# Side-chain replacements in a minibinder against a cupredoxin family protein

A loop phenylalanine, neighbored by a histidine-bearing loop, distinguished the modelled site on the target, a cupredoxin family copper-binding protein from Pseudonocardiaceae. The binder was a helical minibinder of 82 residues. All structures were predicted, and every effect came from comparing computed interfaces rather than from measurement.

Target sequence: MRPYLGALSAVVALTALTGCGAPSTGPAAAPHAEHQVSMPMAGAEVAVRPVATATVSIANFAFAPAAITVKAGTTVTWTNNDSAPHDVRGGPLQSPTLNKGGTFSHTFATPGTFRYICSIHPSMTGTVTVTA

Starting binder sequence: QLSLIDRITMALDALFRGKKPPASKRNKLMSKYYDKLKKEFAGDDKKLEENPKKYPKKYKKFLKLVEKMEKEAEKLIKKYSQ

Predicted starting complex, target first:
Amino acid sequence: MRPYLGALSAVVALTALTGCGAPSTGPAAAPHAEHQVSMPMAGAEVAVRPVATATVSIANFAFAPAAITVKAGTTVTWTNNDSAPHDVRGGPLQSPTLNKGGTFSHTFATPGTFRYICSIHPSMTGTVTVTA
Amino acid sequence: QLSLIDRITMALDALFRGKKPPASKRNKLMSKYYDKLKKEFAGDDKKLEENPKKYPKKYKKFLKLVEKMEKEAEKLIKKYSQ
């Protein structure tokens, strides 16, 4: 009567933990907002438009803040401050594995509610609400 | 690629999935045991994973710490289950 004490069978538990699909890609080429700095073109001017930005810290096996609200066009950057690896996965959010100090950014162009998790620790959840 | 210790934290997270303990309590326990496992066994992950029989004392110590972790998780889950 020790369902979690695969510890005696730690070899078995470890094998089950190595099951499938370690989500291990190197840093993916993020989509770049380079067109944001190039010509928005009604006039002859080139403007560096300030990009609205927000940050989410990944620390203590949590996203902090776990819920944020931003306007469309905002770039959100996740930073992993844990020594444990984490990622940011859900819908358009498909980060690689982030080690300590690693970052992932995404620009939310479309209003909506975007739920995400750490795929390594799916009880870690977060939400970005994007308004017009 | 995930280390042995990282896979243990995946398993611990899975124990909590759909359970009632507040996220803060779950996360504190996750952080506590990640720190203990890294402190005691960092650098030994591959050896323990690939050939546990070659390092029997260290492997037993590892299993005891994992067992303690599992028992604390179960106790926490039971505390918030009615």
């Amino acid at each position: 009567m020790r369902p979690y004490l695969g510890a005696l069978s730690a070899v078995v538990a470890l094998t089950a933990l190595t099951g499938c699909g370690a989500p291990s890609t190197g840093p993916a080429a993020a989509p770049h907002a380079e067109h944001q700095v190039s010509m928005p073109m009604a006039g002859a001017e080139v403007a560096v438009r300030p990009v609205a930005t927000a940050t989410v810290s990944i620390a203590n096996f949590a996203f902090a803040p776990a819920a944020i609200t931003v306007k469309a066009g905002t770039t959100v950057t996740w930073t992993n401050n844990d020594s444990a690896p984490h990622d940011v996965r859900g819908g358009p959010l498909q980060s690689p594995t982030l080690n300590k100090g690693g970052t992932f950014s995404h620009t939310f162009a479309t209003p909506g509610t975007f739920r995400y998790i750490c795929s390594i620790h799916p009880s870690m959840t977060g939400t970005v609400t994007v308004t017009a | 690629q995930l280390s042995l210790i990282d896979r243990i934290t995946m398993a611990l997270d899975a124990l909590f999935r759909g359970k009632k303990p507040p996220a803060s309590k779950r996360n504190k326990l996750m952080s506590k045991y990640y720190d203990k496992l890294k402190k005691e066994f960092a650098g030994d992950d591959k050896k323990l994973e690939e050939n546990p029989k070659k390092y029997p004392k260290k492997y037993k110590k590892f299993l005891k710490l994992v067992e303690k972790m599992e028992k604390e998780a179960e106790k926490l889950i039971k505390k918030y289950s009615q």

Initially, binder helices 1 and 2 met the target loops carrying Phe61, Ser83 to Pro85, and Ile120 to Ser123, while helix 4 lay against the target's N-terminal segment. Each trial modified the running best, at first the starting design, and was compared with it.

## Trial 1: Asp13→Leu and Arg17→Leu

Leucine replaced both Asp13 in helix 1, which touched target His121 and hydrogen-bonded to Ser123, and loop residue Arg17, which lay against target Pro122. The modelled interaction became far weaker, and the pair was discarded. No reliable pose emerged. Leucine cannot reproduce the aspartate's side-chain hydrogen bonds, a plausible cause, although the two replacements were not separated.

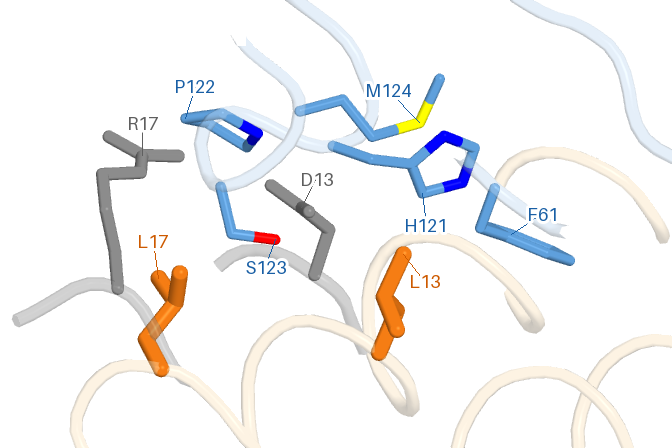
Asp13→Leu and Arg17→Leu, with old side chains gray, new ones orange, and target Phe61 and His121 to Met124 blue. Dashes in these pictures mark polar contacts in a single prediction; the text counts only contacts that most of the models share.

## Trial 2: Arg26→Ser

Arg26 in helix 2, which touched and hydrogen-bonded to target Ser123, was shortened to serine. This was predicted to weaken binding, so arginine stayed. Ser26 made no lasting target contact, suggesting that it was too short to reach the loop.

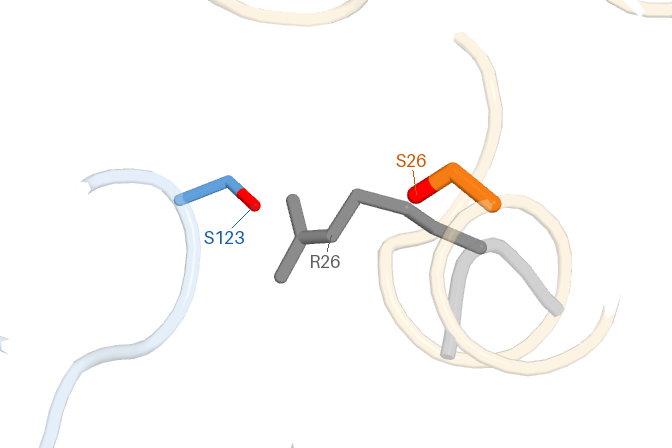
Arg26→Ser with target Ser123.

## Trial 3: Glu74→Val

Valine replaced Glu74, which rested against target Tyr4 from helix 4. Expected affinity was essentially unchanged, and the running best stood. Val74 had no consistent partner, while binder Leu12 gained contact with target Leu8. The Tyr4 contact may have been dispensable or compensated.

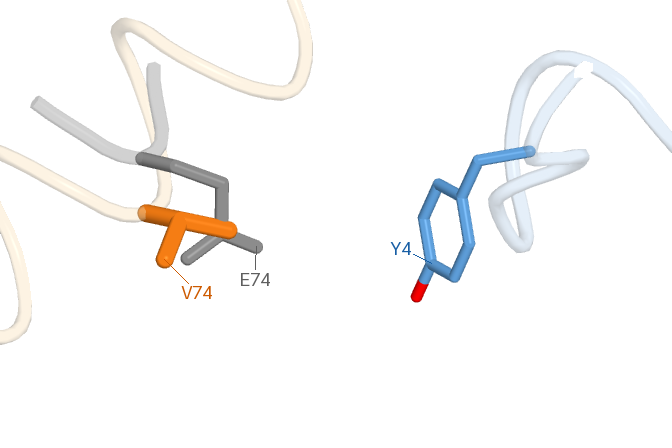
Glu74→Val with target Tyr4.

## Trial 4: Leu2→Gln and Met30→Leu

Leu2, in the opening loop against target Ile120, became glutamine, and Met30, in helix 2 against target Phe61, became leucine. A large predicted loss ruled out the pair. The binder could not be placed with confidence. A polar amide may suit Ile120 poorly, or branched leucine may fit the Phe61 ring less well than flexible methionine.

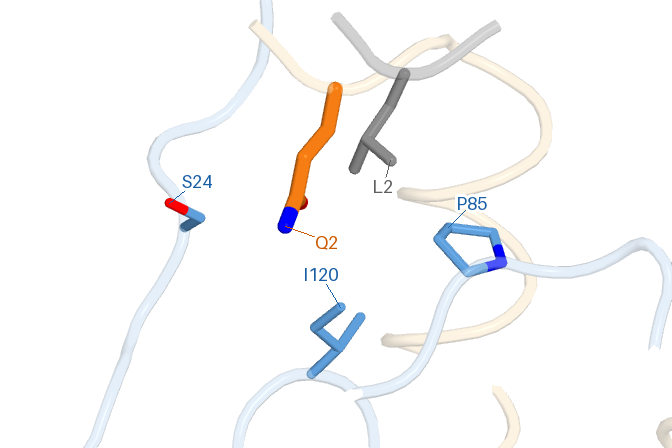
Leu2→Gln with target Ser24, Pro85 and Ile120.

## Trial 5: Leu4→Phe and Glu70→His

Phenylalanine replaced Leu4 in helix 1, which had no regular partner, and histidine replaced Glu70 in helix 4, which grazed target Tyr4, Leu5 and Ala7. The combination was computed to be neutral and was not retained.

Phe4 brushed target Val12, and His70 brushed target Ala7 and Val11. In a shifted pose, binder Leu2, Ser31 and Leu63 met target Pro85, Asn60 and Leu8, respectively, while binder Thr9 and Tyr34 lost their hydrogen bonds to the target. Added packing may have offset those losses.

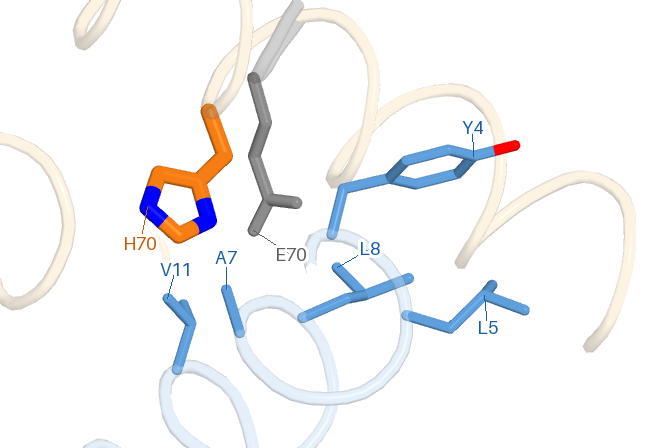
Glu70→His with target Tyr4, Leu5, Ala7, Leu8 and Val11.

## Trial 6: Ser31→Gln

Ser31 in helix 2, in marginal contact with target Asn60 and Phe61, was lengthened to glutamine. Predicted binding stayed about the same, and serine was kept. Gln31 settled against Phe61, but further contact with an already covered ring apparently added little.

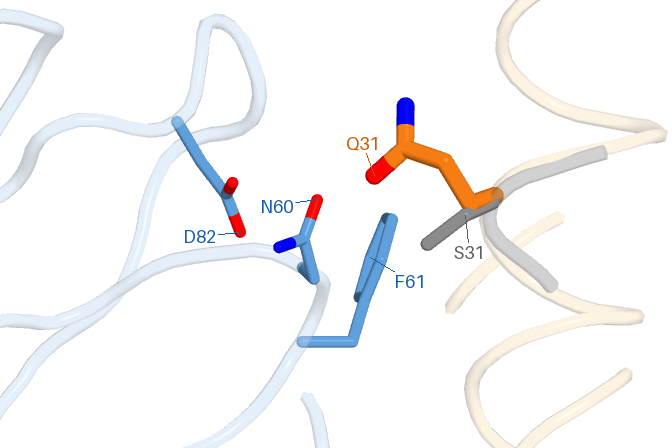
Ser31→Gln with target Asn60, Phe61 and Asp82.

## Trial 7: Thr9→Ser

Serine replaced Thr9 in helix 1, which touched target Phe61 and hydrogen-bonded to target His121. The replacement was expected to enhance affinity and entered the running best.

Ser9 preserved both contacts, while binder Tyr34 lost its hydrogen bonds to the backbone of target Ser83 and Ala84. These contacts do not explain the gain. Possibly, removing the methyl group let the hydroxyl sit more comfortably near the two rings.

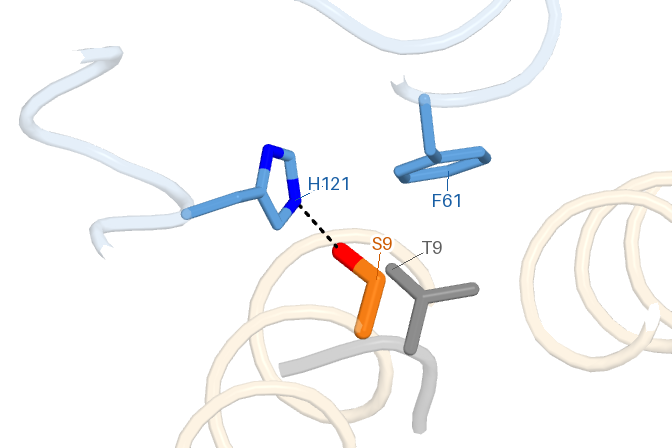
Thr9→Ser with target Phe61 and His121.

## Trial 8: Phe16→Arg and Glu49→Asp

Phe16 in helix 1, without a persistent target contact, became arginine, and Glu49 in helix 3, which skimmed target Thr15 and Ala16, became aspartate. The pair was computed to be strongly unfavorable and was dropped. No dependable pose remained, which the sparse original contacts do not explain. Phe16 might have supported the binder's own fold in a way a charged residue could not, but its role was not isolated.

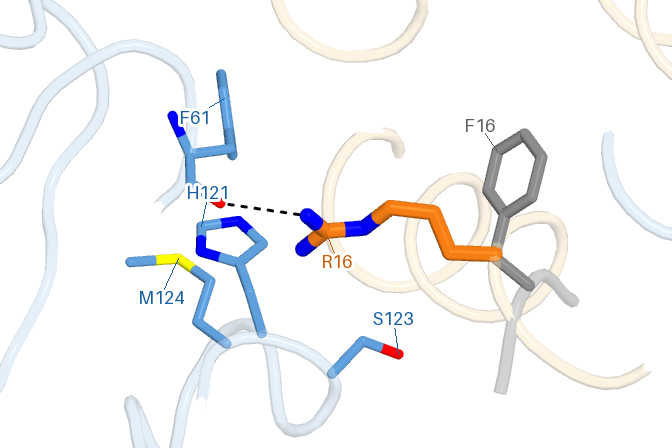
Phe16→Arg with target Phe61, His121, Ser123 and Met124.

## Trial 9: Ile8→Thr and Tyr34→Pro

Threonine replaced Ile8, which met target Val12 from helix 1, and proline replaced Tyr34, which covered target Phe61, Ser83 and Ala84 from helix 2. Binding was predicted to weaken greatly, and neither was kept. The binder's placement became uncertain. Proline removes the aromatic surface and tends to disrupt helices, while threonine offers less hydrophobic bulk, so either could have contributed.

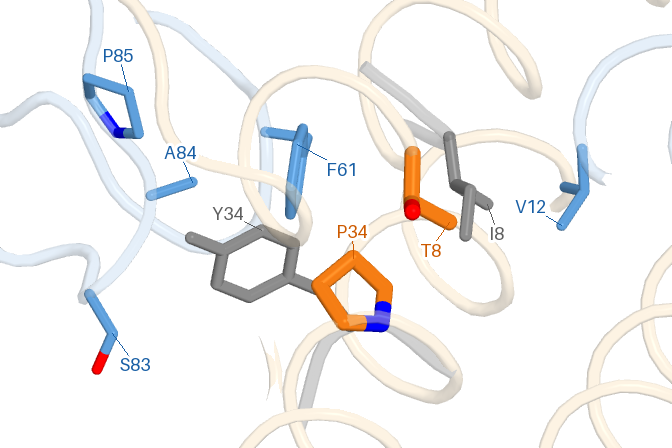
Tyr34→Pro and Ile8→Thr laid onto the earlier design's pose, with target Val12, Phe61 and Ser83 to Pro85.

## Trial 10: Glu74→Asp

Glu74, by now only grazing target Tyr4, was shortened to aspartate. The modelled interaction was about as strong as before, and glutamate remained. Asp74 lightly touched target Arg2. Binder Arg26 lost a hydrogen bond to the backbone of target Ser123, and binder Val66 left target Leu8. As with valine, position 74 appeared to matter little.

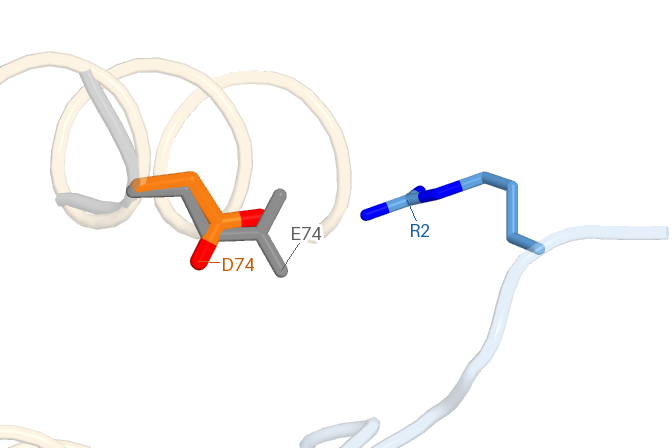
Glu74→Asp with target Arg2, the old binder laid onto the new pose.

## Trial 11: Gln1→Asn

Asparagine replaced the terminal Gln1, which brushed target Pro23 and Ser24. Neither gain nor loss was predicted, leaving the running best unchanged. Asn1 found no regular partner, and binder Ser9 lost its packing against target Phe61. The glutamine's light contacts probably contributed little.

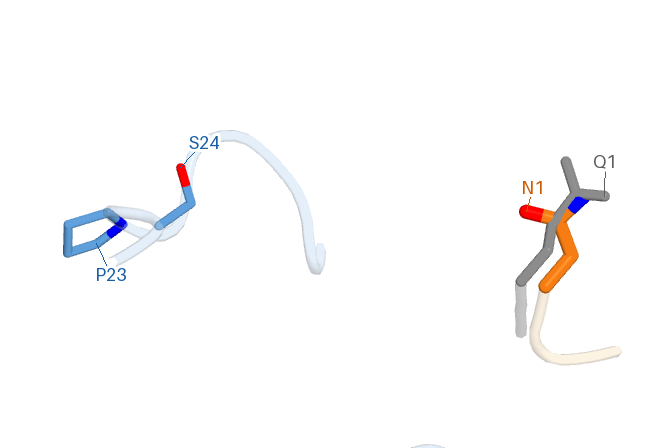
Gln1→Asn with target Pro23 and Ser24.

## Trial 12: Glu70→Ile

Isoleucine replaced Glu70, which in the running best touched target Gly6 and Leu8 and hydrogen-bonded to the backbone of Ala7 and Leu8. Computed affinity hardly moved, and the replacement was set aside. The pose shifted, Ile70 met target Val11, and binder Ser9 lost contact with target Phe61. Hydrophobic packing may have substituted for the hydrogen bonds.

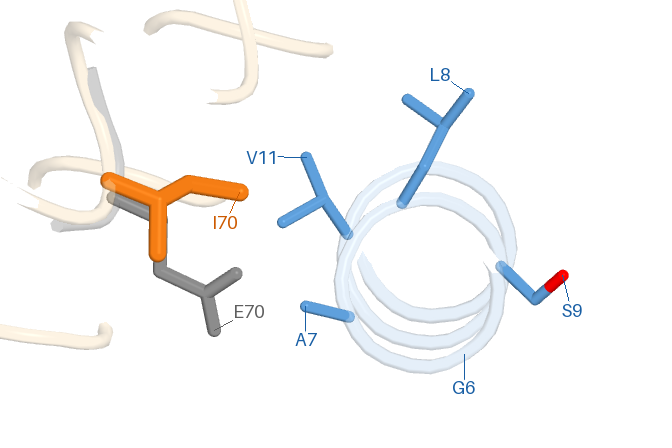
Glu70→Ile with target Gly6 to Ser9 and Val11.

## Trial 13: Arg17→Val

Arg17, lying against target Pro122, became valine. The computed effect was neutral, and arginine was retained. Val17 contacted target Pro122 and Ser123, and binder Arg26 gained a hydrogen bond to the latter. Target Phe61 lost its packing with binder Ser9 and its backbone hydrogen bond with binder Asn27. A charge at position 17 thus seemed unnecessary, which points tentatively to Asp13→Leu as the problem in trial 1.

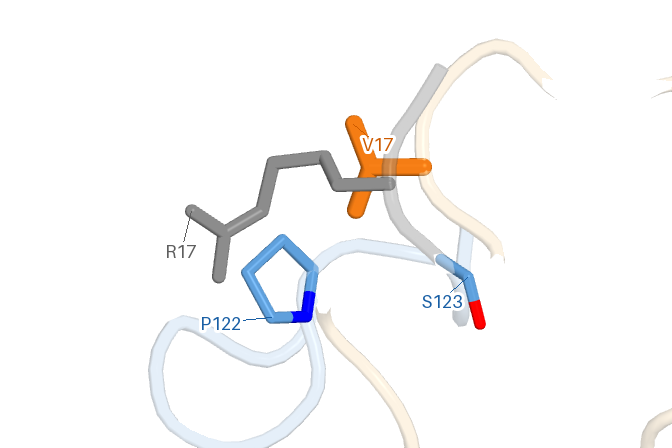
Arg17→Val with target Pro122 and Ser123.

## Trial 14: Gln1→Trp

Tryptophan took the place of Gln1, which lay at the fringe of target Pro23 and Ser24. This was expected to reduce affinity and was rejected. Trp1 only skimmed target Gly26, Pro27 and Ala28. Binder Arg26 lost its bond to the target Ser123 backbone, and binder Val66 its contact with target Leu8. Both losses were tolerated in trial 10, so the contacts leave this result unexplained.

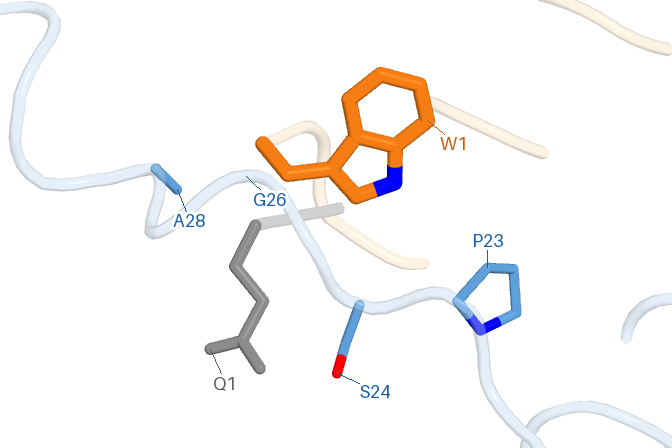
Gln1→Trp with target Pro23, Ser24, Gly26 and Ala28.

## Trial 15: Arg26→Tyr and Lys38→Glu

In helix 2, tyrosine replaced Arg26, which touched target Ser123 and hydrogen-bonded to its backbone, and glutamate replaced Lys38, which had no stable partner. The modelled interaction became stronger, and both were carried into the running best.

Tyr26 lay against target Ser123 and Met124, and Glu38 hydrogen-bonded to target Ser83. Binder Met69 gained contact with target Leu8, while binder Ser9 lost contact with target Phe61. Aromatic rings pack well with methionine, and carboxylates readily accept hydrogen bonds from serine, so either replacement or both may have helped.

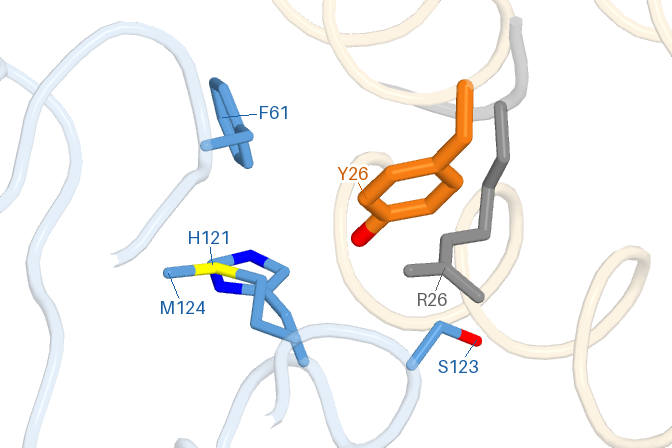
Arg26→Tyr with target Phe61, His121, Ser123 and Met124.

## Trial 16: Gln1→Leu and Glu67→Tyr

Gln1, now brushing target Thr25 and Gly26, became leucine, and Glu67 in helix 4, which grazed target Ser9, became tyrosine. Expected affinity held level, and the pair was not adopted. Leu1 made no sustained contact, while Tyr67 rested on target Tyr4. This aromatic pairing seemingly offered little, although opposing effects cannot be excluded.

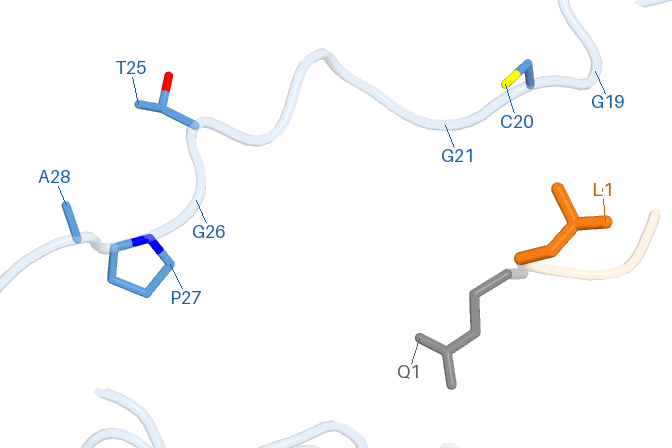
Gln1→Leu with target Gly19 to Gly21 and Thr25 to Ala28.

## Trial 17: Tyr26→Phe and Glu38→Pro

Phenylalanine replaced Tyr26, which contacted target Ser123 and Met124, and proline replaced Glu38, the hydrogen-bond partner of target Ser83. The predicted loss was large, so the running best stood.

Phe26 met target Phe61 instead, and Pro38 had no lasting contact. The backbone of binder Asp13 lost its hydrogen bond to target Ser123, and binder Met69 left target Leu8. Proline may have distorted helix 2 besides removing the Ser83 bond, but the missing tyrosine hydroxyl could also have mattered.

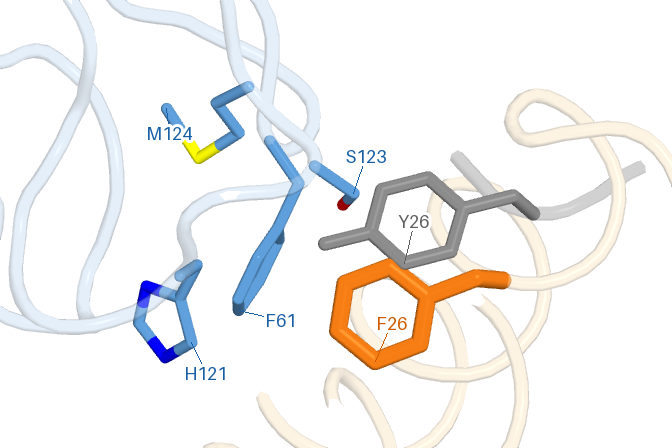
Tyr26→Phe with target Phe61, His121, Ser123 and Met124.

## Trial 18: Leu2→Phe

Leu2, against target Ile120, was enlarged to phenylalanine. No appreciable change in binding was predicted, and leucine stayed. Phe2 kept that contact and reached target Pro85, while binder Ser31 met target Asn60. This nonpolar patch apparently accepted either hydrophobic side chain without rewarding extra size.

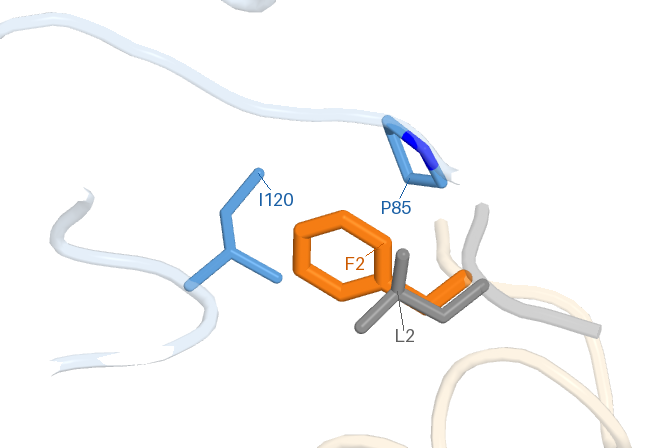
Leu2→Phe with target Pro85 and Ile120.

## The design with Thr9→Ser, Arg26→Tyr and Lys38→Glu

The overall best design arose in trial 15 and carried these three replacements. It was predicted to bind far more strongly than the starting design, and its interface was modelled with confidence.

Final binder sequence: QLSLIDRISMALDALFRGKKPPASKYNKLMSKYYDKLEKEFAGDDKKLEENPKKYPKKYKKFLKLVEKMEKEAEKLIKKYSQ

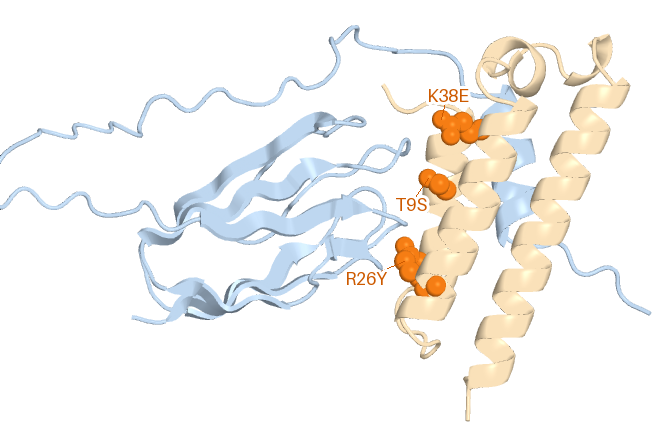
The final complex, with the target pale blue, the binder pale orange, and side chains differing from the start as orange spheres.

## What the predictions favor

At the target's His121 to Met124 loop, the predictions favored short polar binder side chains: Ser9, preferred over threonine, bonding to His121, and Asp13 bonding to Ser123. They also favored a residue at position 26 large enough to reach that loop, with the best result from Tyr26 combined with Glu38, a hydrogen-bond acceptor for target Ser83.

Nonpolar packing surrounded these bonds. Binder Met30 and Tyr34 covered target Phe61, whose backbone bonded to binder Asn27. Binder Leu2 and Met10 covered target Ile120, and binder Ile8, Ala11, Phe62, Val66 and Met69 met the target helix at Leu8 and Val12. Several of these positions were never varied, so their importance is inferred from the model. Binder positions 17, 31, 67, 70 and 74 each tolerated a replacement without predicted benefit.

The predictions argued against serine at binder position 26 and tryptophan at position 1. With less certainty, because the evidence came from paired replacements, they also disfavored proline in helix 2, loss of the Asp13 carboxylate, and polar or charged residues in place of Leu2, Ile8 or Phe16.